A phenylalanine on one helix of the target, pyridoxamine 5'-phosphate oxidase from Actinomycetes, lay against several side chains of a 63-residue minibinder at once. All structures and binding effects described here were computed, and none was measured.

Target sequence: MRPDMTAFSETQRQEFLADLHVGVLSVAAGDRPPASVPIWYGYTPGGNILISTGASSRKARLIEQAGAVSLVVQREEPPYQYVVVEGTVVDTTTPTPLNVREDIAIRYLGEDGGRAFVKSLEGQQSVLFTIRPDRWITADFSGEL

Starting binder sequence: GDDDDDDEELERIADDILEVLKKTNPPVYDRIIRKYPNMSPKQIFKFLAARFGMYDDDDIEEL

Predicted complex (target, then binder):
Amino acid sequence: MRPDMTAFSETQRQEFLADLHVGVLSVAAGDRPPASVPIWYGYTPGGNILISTGASSRKARLIEQAGAVSLVVQREEPPYQYVVVEGTVVDTTTPTPLNVREDIAIRYLGEDGGRAFVKSLEGQQSVLFTIRPDRWITADFSGEL
Amino acid sequence: GDDDDDDEELERIADDILEVLKKTNPPVYDRIIRKYPNMSPKQIFKFLAARFGMYDDDDIEEL
């Protein structure tokens, strides 16, 4: 019997991804190792992953070139759990719509803080990548602890 | 010069954001301050902006 690692159900993995985490985005980088960056994201269960980033950034160029990313989210305290999503870029919008930028920032900072933060970034052009989850890799160690 | 003015504006913006968080979402503010007790407001702002994908940490020029 494998000790205590179980996979999430479909509902559980979607809810975990929708919970508040800072994700680690990874994307192919040609001759260099994959680019990896901690990043805020948007997600609603059953939907796509939303990543907004600087339109001229290296990560934006790499995401466009690869057309695919992985995103890891995890708990660093008990119960230890993680979800990895491998996804395909299915839409790219420049600039990121204001309501989407606000929704992402509000997720992490709350309504007033998020709106203020987005306003403070006014004038910096962003791009929105919409990413369809294709494959999920999950681990739930909560039964051990 | 213009660079100095930009730094002062960024510092003011960073202070304003933290004050908004402190007043309107104290739990988030407290978590940030507790987790990063040695960062100035400007450093916290840049950190949050990086989390929001605005900075290109990966492109730090190799000299």
């Amino acid at each position: 019997m494998r000790p205590d690692m179980t996979a999430f159900s479909e509902t559980q993995r979607q809810e975990f991804l929708a919970d508040l985490h800072v994700g680690v985005l990874s994307v192919a980088a040609g001759d260099r190792p994959p680019a990896s960056v901690p990043i805020w994201y948007g997600y609603t269960p059953g939907g796509n992953i939303l990543i907004s980033t600087g339109a001229s950034s290296r990560k934006a160029r790499l995401i466009e070139q690869a057309g695919a990313v992985s995103l890891v989210v995890q708990r660093e305290e008990p119960p230890y759990q993680y979800v990895v999503v491998e996804g395909t870029v299915v839409d790219t919008t420049t600039p990121t719509p204001l309501n989407v930028r606000e929704d992402i920032a509000i997720r992490y900072l709350g309504e007033d803080g998020g709106r203020a933060f987005v306003k403070s970034l006014e004038g910096q052009q962003s791009v929105l990548f919409t990413i369809r989850p294709d494959r999920w890799i999950t681990a739930d160690f909560s039964g051990e602890l | 010069g213009d660079d100095d003015d930009d730094d002062e504006e960024l510092e003011r913006i960073a202070d304003d954001i933290l004050e908004v968080l402190k007043k309107t979402n104290p739990p988030v503010y407290d978590r940030i301050i507790r987790k990063y007790p040695n960062m100035s407001p400007k450093q916290i702002f840049k950190f949050l902006a990086a989390r929001f994908g605005m900075y290109d940490d990966d492109d730090i020029e190799e000299l």

That phenylalanine, target F117, was contacted by binder I17, F45, L48 and F52. Binder F52 also sat among target W40, R101, I104, A105, V118 and L121. The binder's first helix ran along target L109, D112 and A116, the backbone of binder R51 and G53 paired with target W40 and G54, and binder D56 reached target S57, R58 and K59. Each candidate added mutations to the baseline, the best design up to that point, and was compared with it.

## Candidate 1: positions 45 and 59

The F45->I, D59->E variant reduced predicted binding. On the binder's third helix, F45 had covered target F117 and S120, whereas isoleucine reached only F117. Binder N25 also lost its hydrogen bond to the target L109 backbone. Neither acid at binder position 59 made a steady contact, so losing the broad ring was the likelier cause.

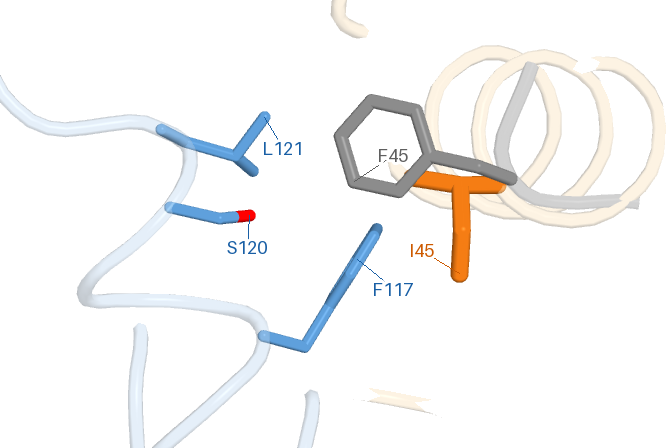
F45->I near target F117, S120 and L121, with the old side chain gray, the new one orange and target residues blue. Only one of the repeated predictions is pictured each time, with dashes for its possible hydrogen bonds; a bond that most other predictions lack is treated as absent in the text.

## Candidate 2: positions 45 and 54

Under F45->Y and M54->Q, predicted binding was improved. Tyrosine kept the ring contacts and added a hydrogen bond to target S120. On the binder's fourth helix, M54 had rested against target L121 and Q124; glutamine retained L121 and hydrogen-bonded to target R101 and the Q125 backbone. Both mutations plausibly supplied polar partners at the edge of a hydrophobic patch, though their contributions were not separated. This candidate became the baseline.

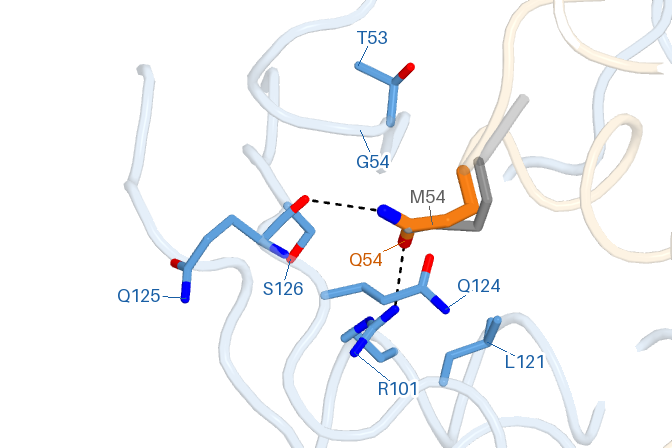
M54->Q with target R101, L121, Q124 and Q125.

## Candidate 3: positions 24 and 35

The pair T24->S and K35->R roughly matched the baseline in predicted binding. Serine touched target D112 as threonine had, suggesting that the methyl group was dispensable. Position 35, on the binder's second helix, had no steady contact with either side chain.

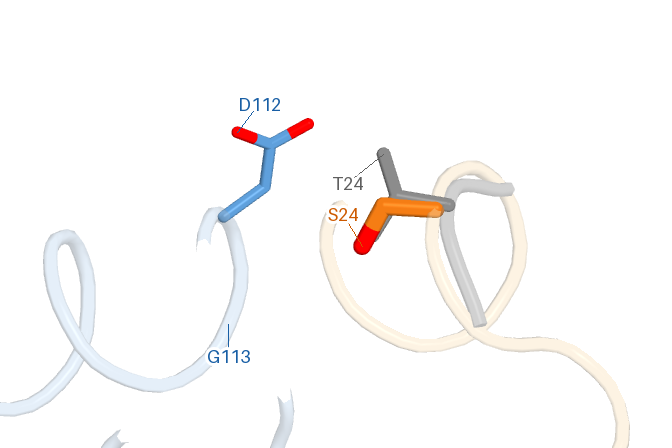
T24->S beside target D112 and G113.

## Candidate 4: positions 49 and 57

Computed binding after A49->V and D57->P was about the same. Valine, like alanine, leaned on target F117 from the third helix. Binder D57 had only grazed target V37 and P38, so little was lost when proline made no steady contact.

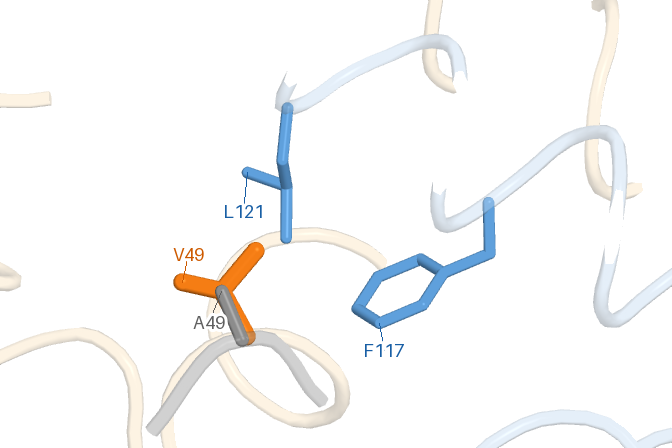
A49->V near target F117 and L121.

## Candidate 5: positions 17 and 21

I17->L with L21->M was essentially binding-neutral in the predictions. On the first helix, leucine 17 kept target A116 and F117 and added G113, while methionine 21 kept target L109 and gave up G113. This surface appeared to accept similarly sized hydrophobic side chains.

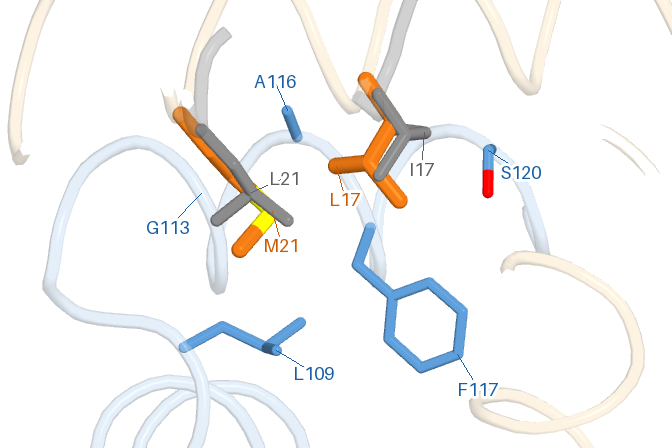
I17->L and L21->M along target L109, G113, A116 and F117.

## Candidate 6: positions 17 and 49

The I17->F, A49->W variant greatly reduced predicted binding. Both rings extended their positions' reach, phenylalanine to target L109 and tryptophan to target L121 and Q124. However, binder V20 left target D112, and binder Q54 and Y55 lost hydrogen bonds to target Q125 and Q124. The added bulk around target F117 may have displaced neighboring residues.

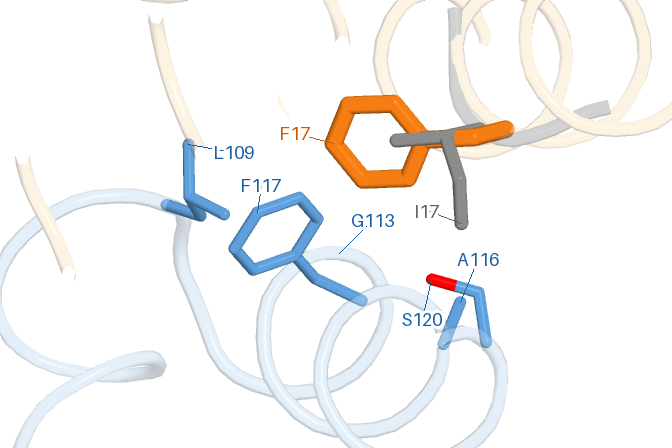
I17->F among target L109, A116 and F117.

## Candidate 7: positions 51 and 55

Under R51->L and Y55->V, modelled binding was preserved. Leucine kept the arginine's contacts with target P38 and W40, including the backbone pairing, and added target V22. Valine lost the tyrosine's packing and hydrogen bond with target Q124 but kept its backbone bond to target K59. The changes may have offset each other, or both may have mattered little.

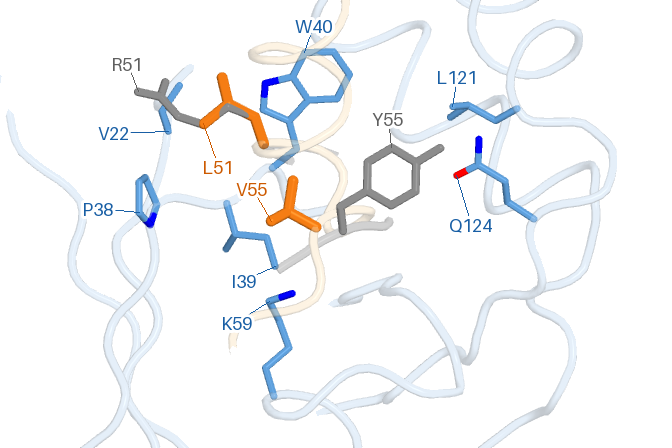
R51->L and Y55->V with target V22, P38, W40, K59 and Q124.

## Candidate 8: positions 20 and 56

The pair V20->M and D56->S was predicted to underperform the baseline. Methionine kept target D112 but lost A116. Binder D56 had formed a salt bridge with target K59 and hydrogen bonds to the R58 and K59 backbone; serine merely brushed target S57. Removing an acid from this basic patch was a plausible cause, although it was not tested alone.

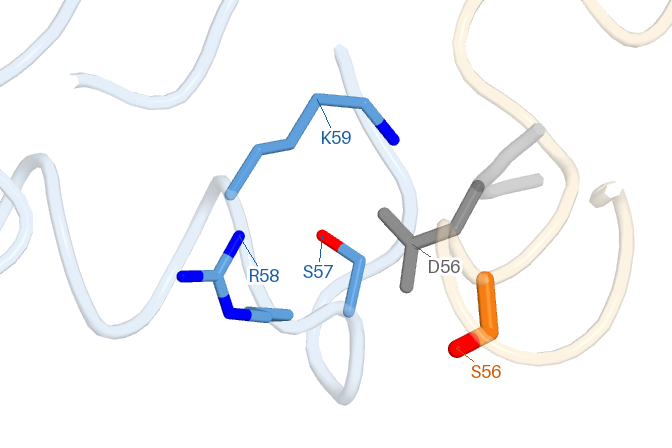
D56->S facing target S57, R58 and K59.

## Candidate 9: positions 17 and 56

Predicted binding after I17->G and D56->Q was far weaker. The complex could not be modelled with confidence, so the new contacts were unknown. Glycine removed the side chain that had met target A116 and F117 and may have destabilized the first helix, while glutamine lacked the charge that had paired with target K59.

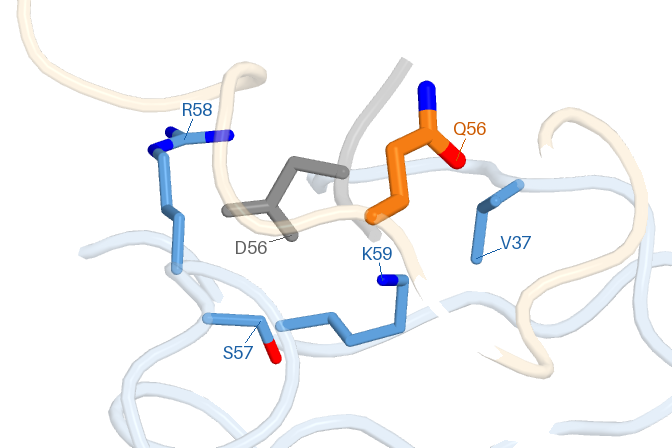
D56->Q near target S57, R58 and K59.

## Candidate 10: positions 52 and 56

F52->H with D56->S was a large loss for predicted binding. Histidine retained most of the phenylalanine's neighbors and hydrogen-bonded to the target R101 backbone, but no longer reached target I104. Serine again gave up the salt bridge. Because the loss exceeded that of candidate 8, which also carried D56->S, a smaller, polar ring probably suited this largely hydrophobic pocket poorly.

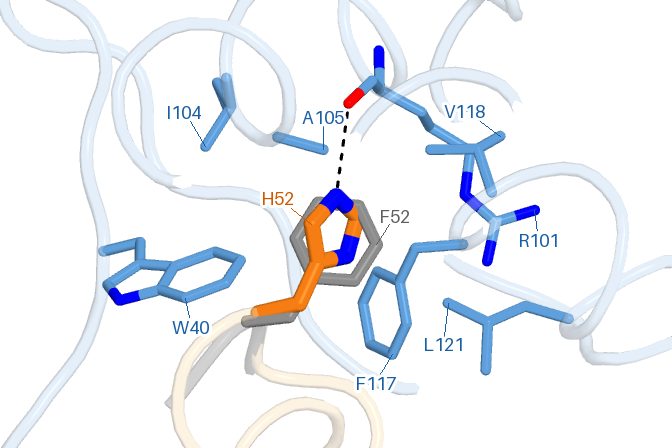
F52->H among target W40, R101, I104, A105, F117 and L121.

## Candidate 11: positions 45 and 54

The Y45->E, Q54->M variant sharply reduced predicted binding, and no reliable binding geometry emerged. Methionine could not reproduce the glutamine's hydrogen bonds, but it had been compatible with the starting complex. Suspicion therefore fell mainly on glutamate, which replaced the ring against target F117 with a charge.

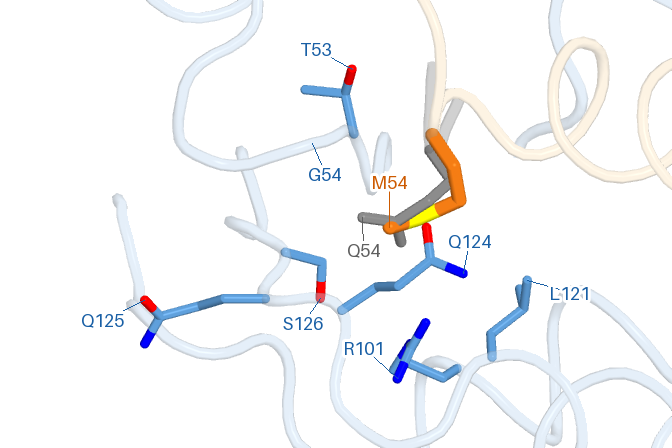
Q54->M with target R101, L121, Q124 and Q125.

## Candidate 12: positions 45 and 49

Under Y45->K and A49->E, computed binding was severely impaired. Lysine still hydrogen-bonded to target S120 but lost the tyrosine's packing against F117 and S120. Glutamate brought a charge against target F117 and L121, where alanine had touched F117. The hydrogen bond evidently did not compensate for making this nonpolar contact region charged.

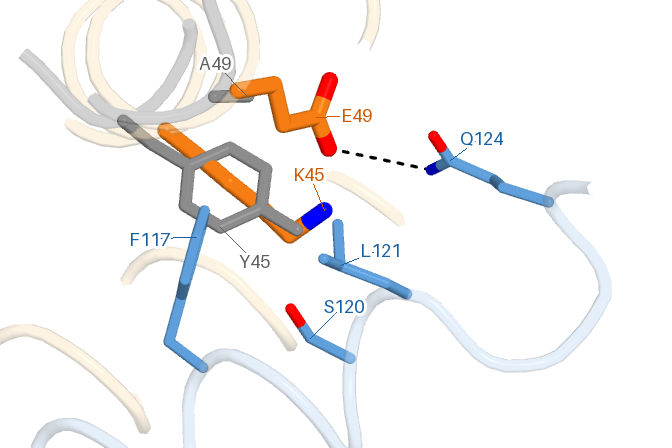
Y45->K and A49->E near target F117, S120, L121 and Q124.

## Candidate 13: positions 25 and 56

The pair N25->V and D56->S fell below the baseline in predicted binding. In the loop after the first helix, valine could not replace the asparagine's hydrogen bond to the target L109 backbone and only skimmed L109 and G110. Serine again lost the bonds to target R58 and K59. Either loss of polar contacts could have contributed.

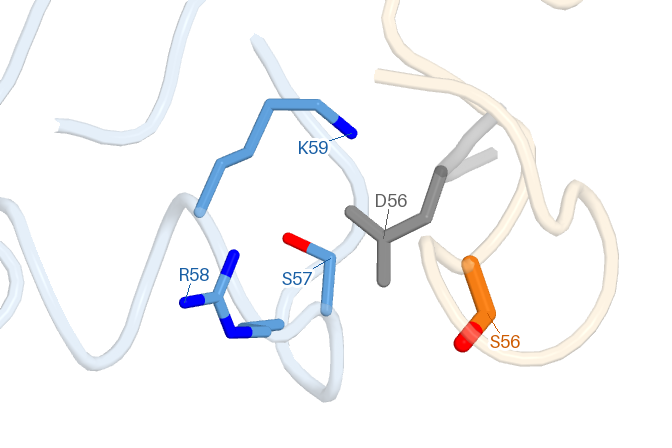
D56->S beside target S57, R58 and K59.

## Candidate 14: positions 21 and 45

Modelled binding after L21->E and Y45->F was much weaker, and the binder had no dependable placement. Phenylalanine lacked the hydroxyl that bonded to target S120, but it had served in the starting design. The likelier problem was glutamate, a charge where leucine had covered target L109 and G113.

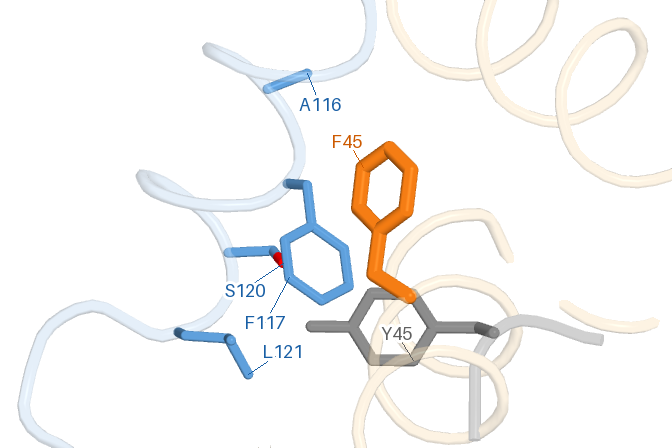
Y45->F near target F117 and S120.

## Candidate 15: positions 21 and 51

L21->I with R51->L was a gain for predicted binding. Isoleucine kept target L109 and G113. Leucine again added target V22 to the arginine's contacts with P38 and W40, a nonpolar surface suited to an aliphatic side chain. Elsewhere, binder R31 gained contact with target L20 and a hydrogen bond to the Y108 backbone, while bonds from binder G53 to target K59 and binder Q54 to target Q125 disappeared. R51->L had brought no net gain in candidate 7, so the credit could not be assigned to it alone. This candidate became the baseline.

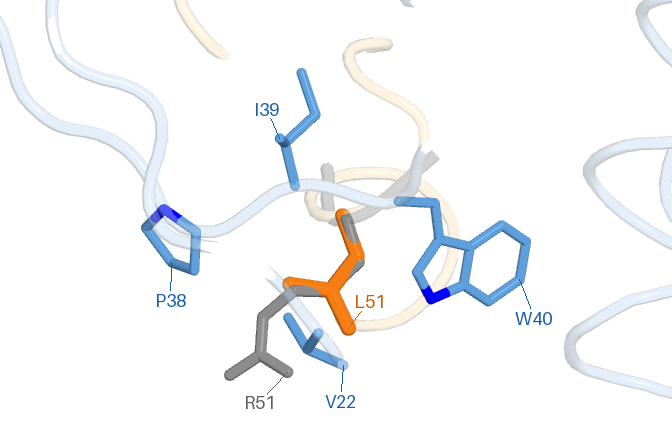
R51->L against target V22, P38 and W40.

## Candidate 16: positions 35 and 57

The K35->R, D57->P variant did essentially nothing to predicted binding. Binder K35 and D57 had made only marginal contact with target V22 and R58, respectively, and neither replacement engaged the target steadily.

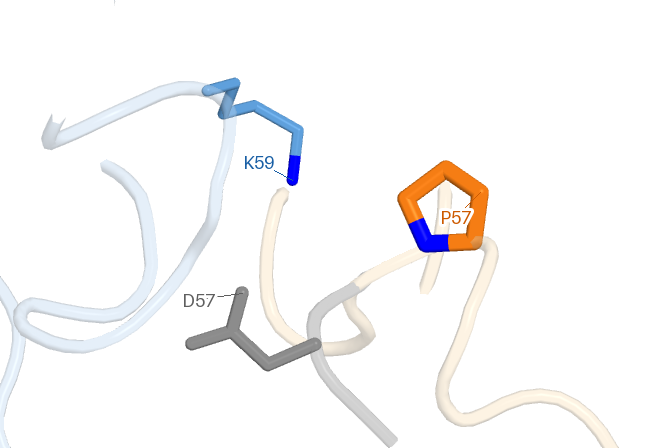
D57->P near target K59, with the old binder laid onto the new pose.

## Candidate 17: positions 20 and 49

Under V20->I and A49->V, computed binding was about unchanged. Isoleucine met target D112 as valine had. Valine 49 firmed up the alanine's faint contacts with target F117 and L121, but binder Q54 lost L121, possibly cancelling any benefit.

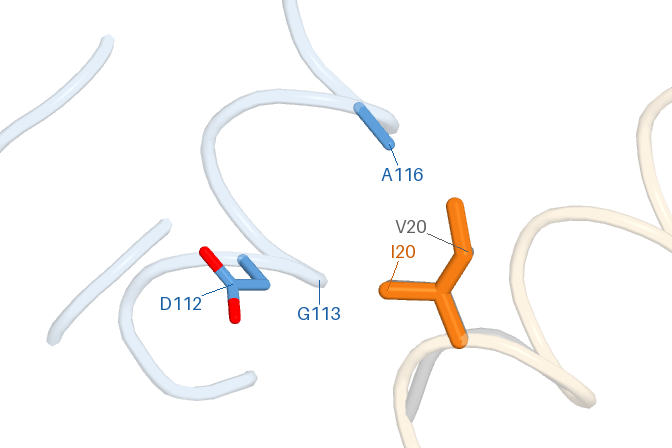
V20->I beside target D112, G113 and A116.

## Candidate 18: positions 17 and 24

The pair I17->L and T24->S was predicted to match the baseline. Leucine again added target G113 to A116 and F117, and serine preserved the threonine's contact with target D112. Both conservative changes behaved as they had earlier.

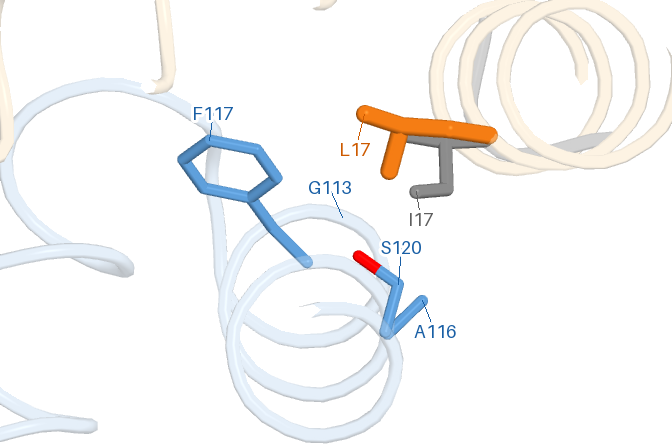
I17->L with target G113, A116 and F117.

## Candidate 19: positions 20 and 55

Predicted binding after V20->I and Y55->V was about the same. Isoleucine kept target D112. Binder Y55 had no steady contact in this baseline, and valine gained a backbone hydrogen bond to target K59. Binder R31 lost target L20 and binder Q54 lost its bond to target R101, suggesting that neither contact was essential.

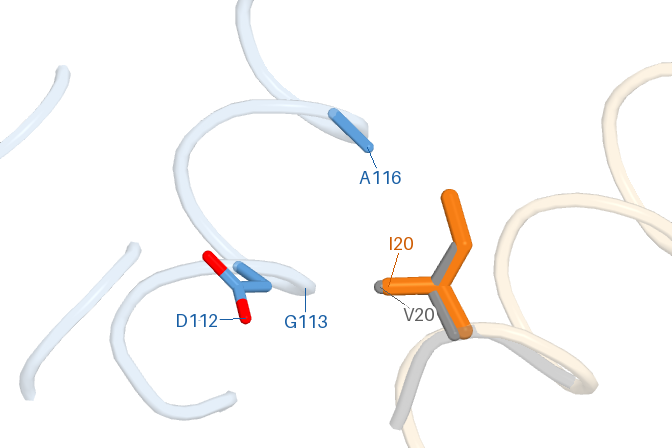
V20->I near target D112 and A116.

## Overall result and requirements of the site

The best design was candidate 15, which carried L21->I, F45->Y, R51->L and M54->Q. Its interface was modelled with confidence, and its predicted binding was far better than that of the starting design.

Final binder sequence: GDDDDDDEELERIADDILEVIKKTNPPVYDRIIRKYPNMSPKQIYKFLAALFGQYDDDDIEEL

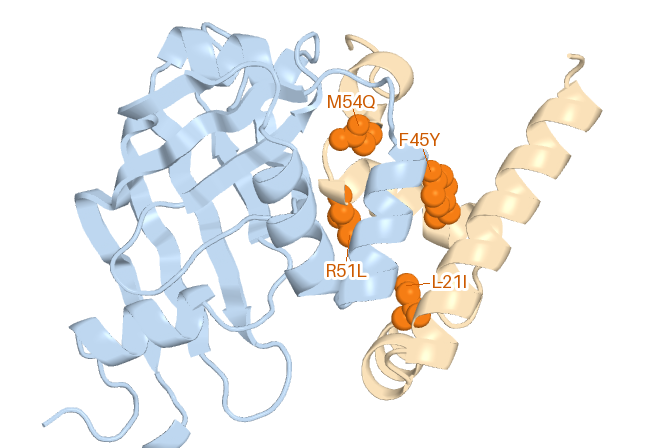
The final complex, with the target pale blue, the binder pale orange and side chains that differ from the start as orange spheres.

The predictions favored a hydrophobic center around target F117 and W40. Binder F52 filled the pocket, the unvaried L48 touched both rings, and position 45 did best with tyrosine, which combined packing on target F117 with a hydrogen bond to S120. Medium-sized hydrophobic residues suited binder positions 17 and 21, and alanine or valine suited 49. The best design placed leucine at 51 against target V22, P38 and W40, and kept the backbone pairing of binder residues 51 and 53 with target W40 and G54.

At the edges, the predictions favored glutamine at binder position 54, near target R101, and aspartate at 56, beside target R58 and K59. Every candidate that replaced D56 fared worse, although its salt bridge was not among the final design's contacts. Binder positions 24, 35, 55 and 57 tolerated the replacements tried, and position 20 accepted isoleucine.

The predictions disfavored charges at binder positions 21, 45 and 49, isoleucine at 45, histidine at 52, glycine at 17, and large rings at 17 and 49 together. Because mutations were always paired, these single-position preferences remained inferences.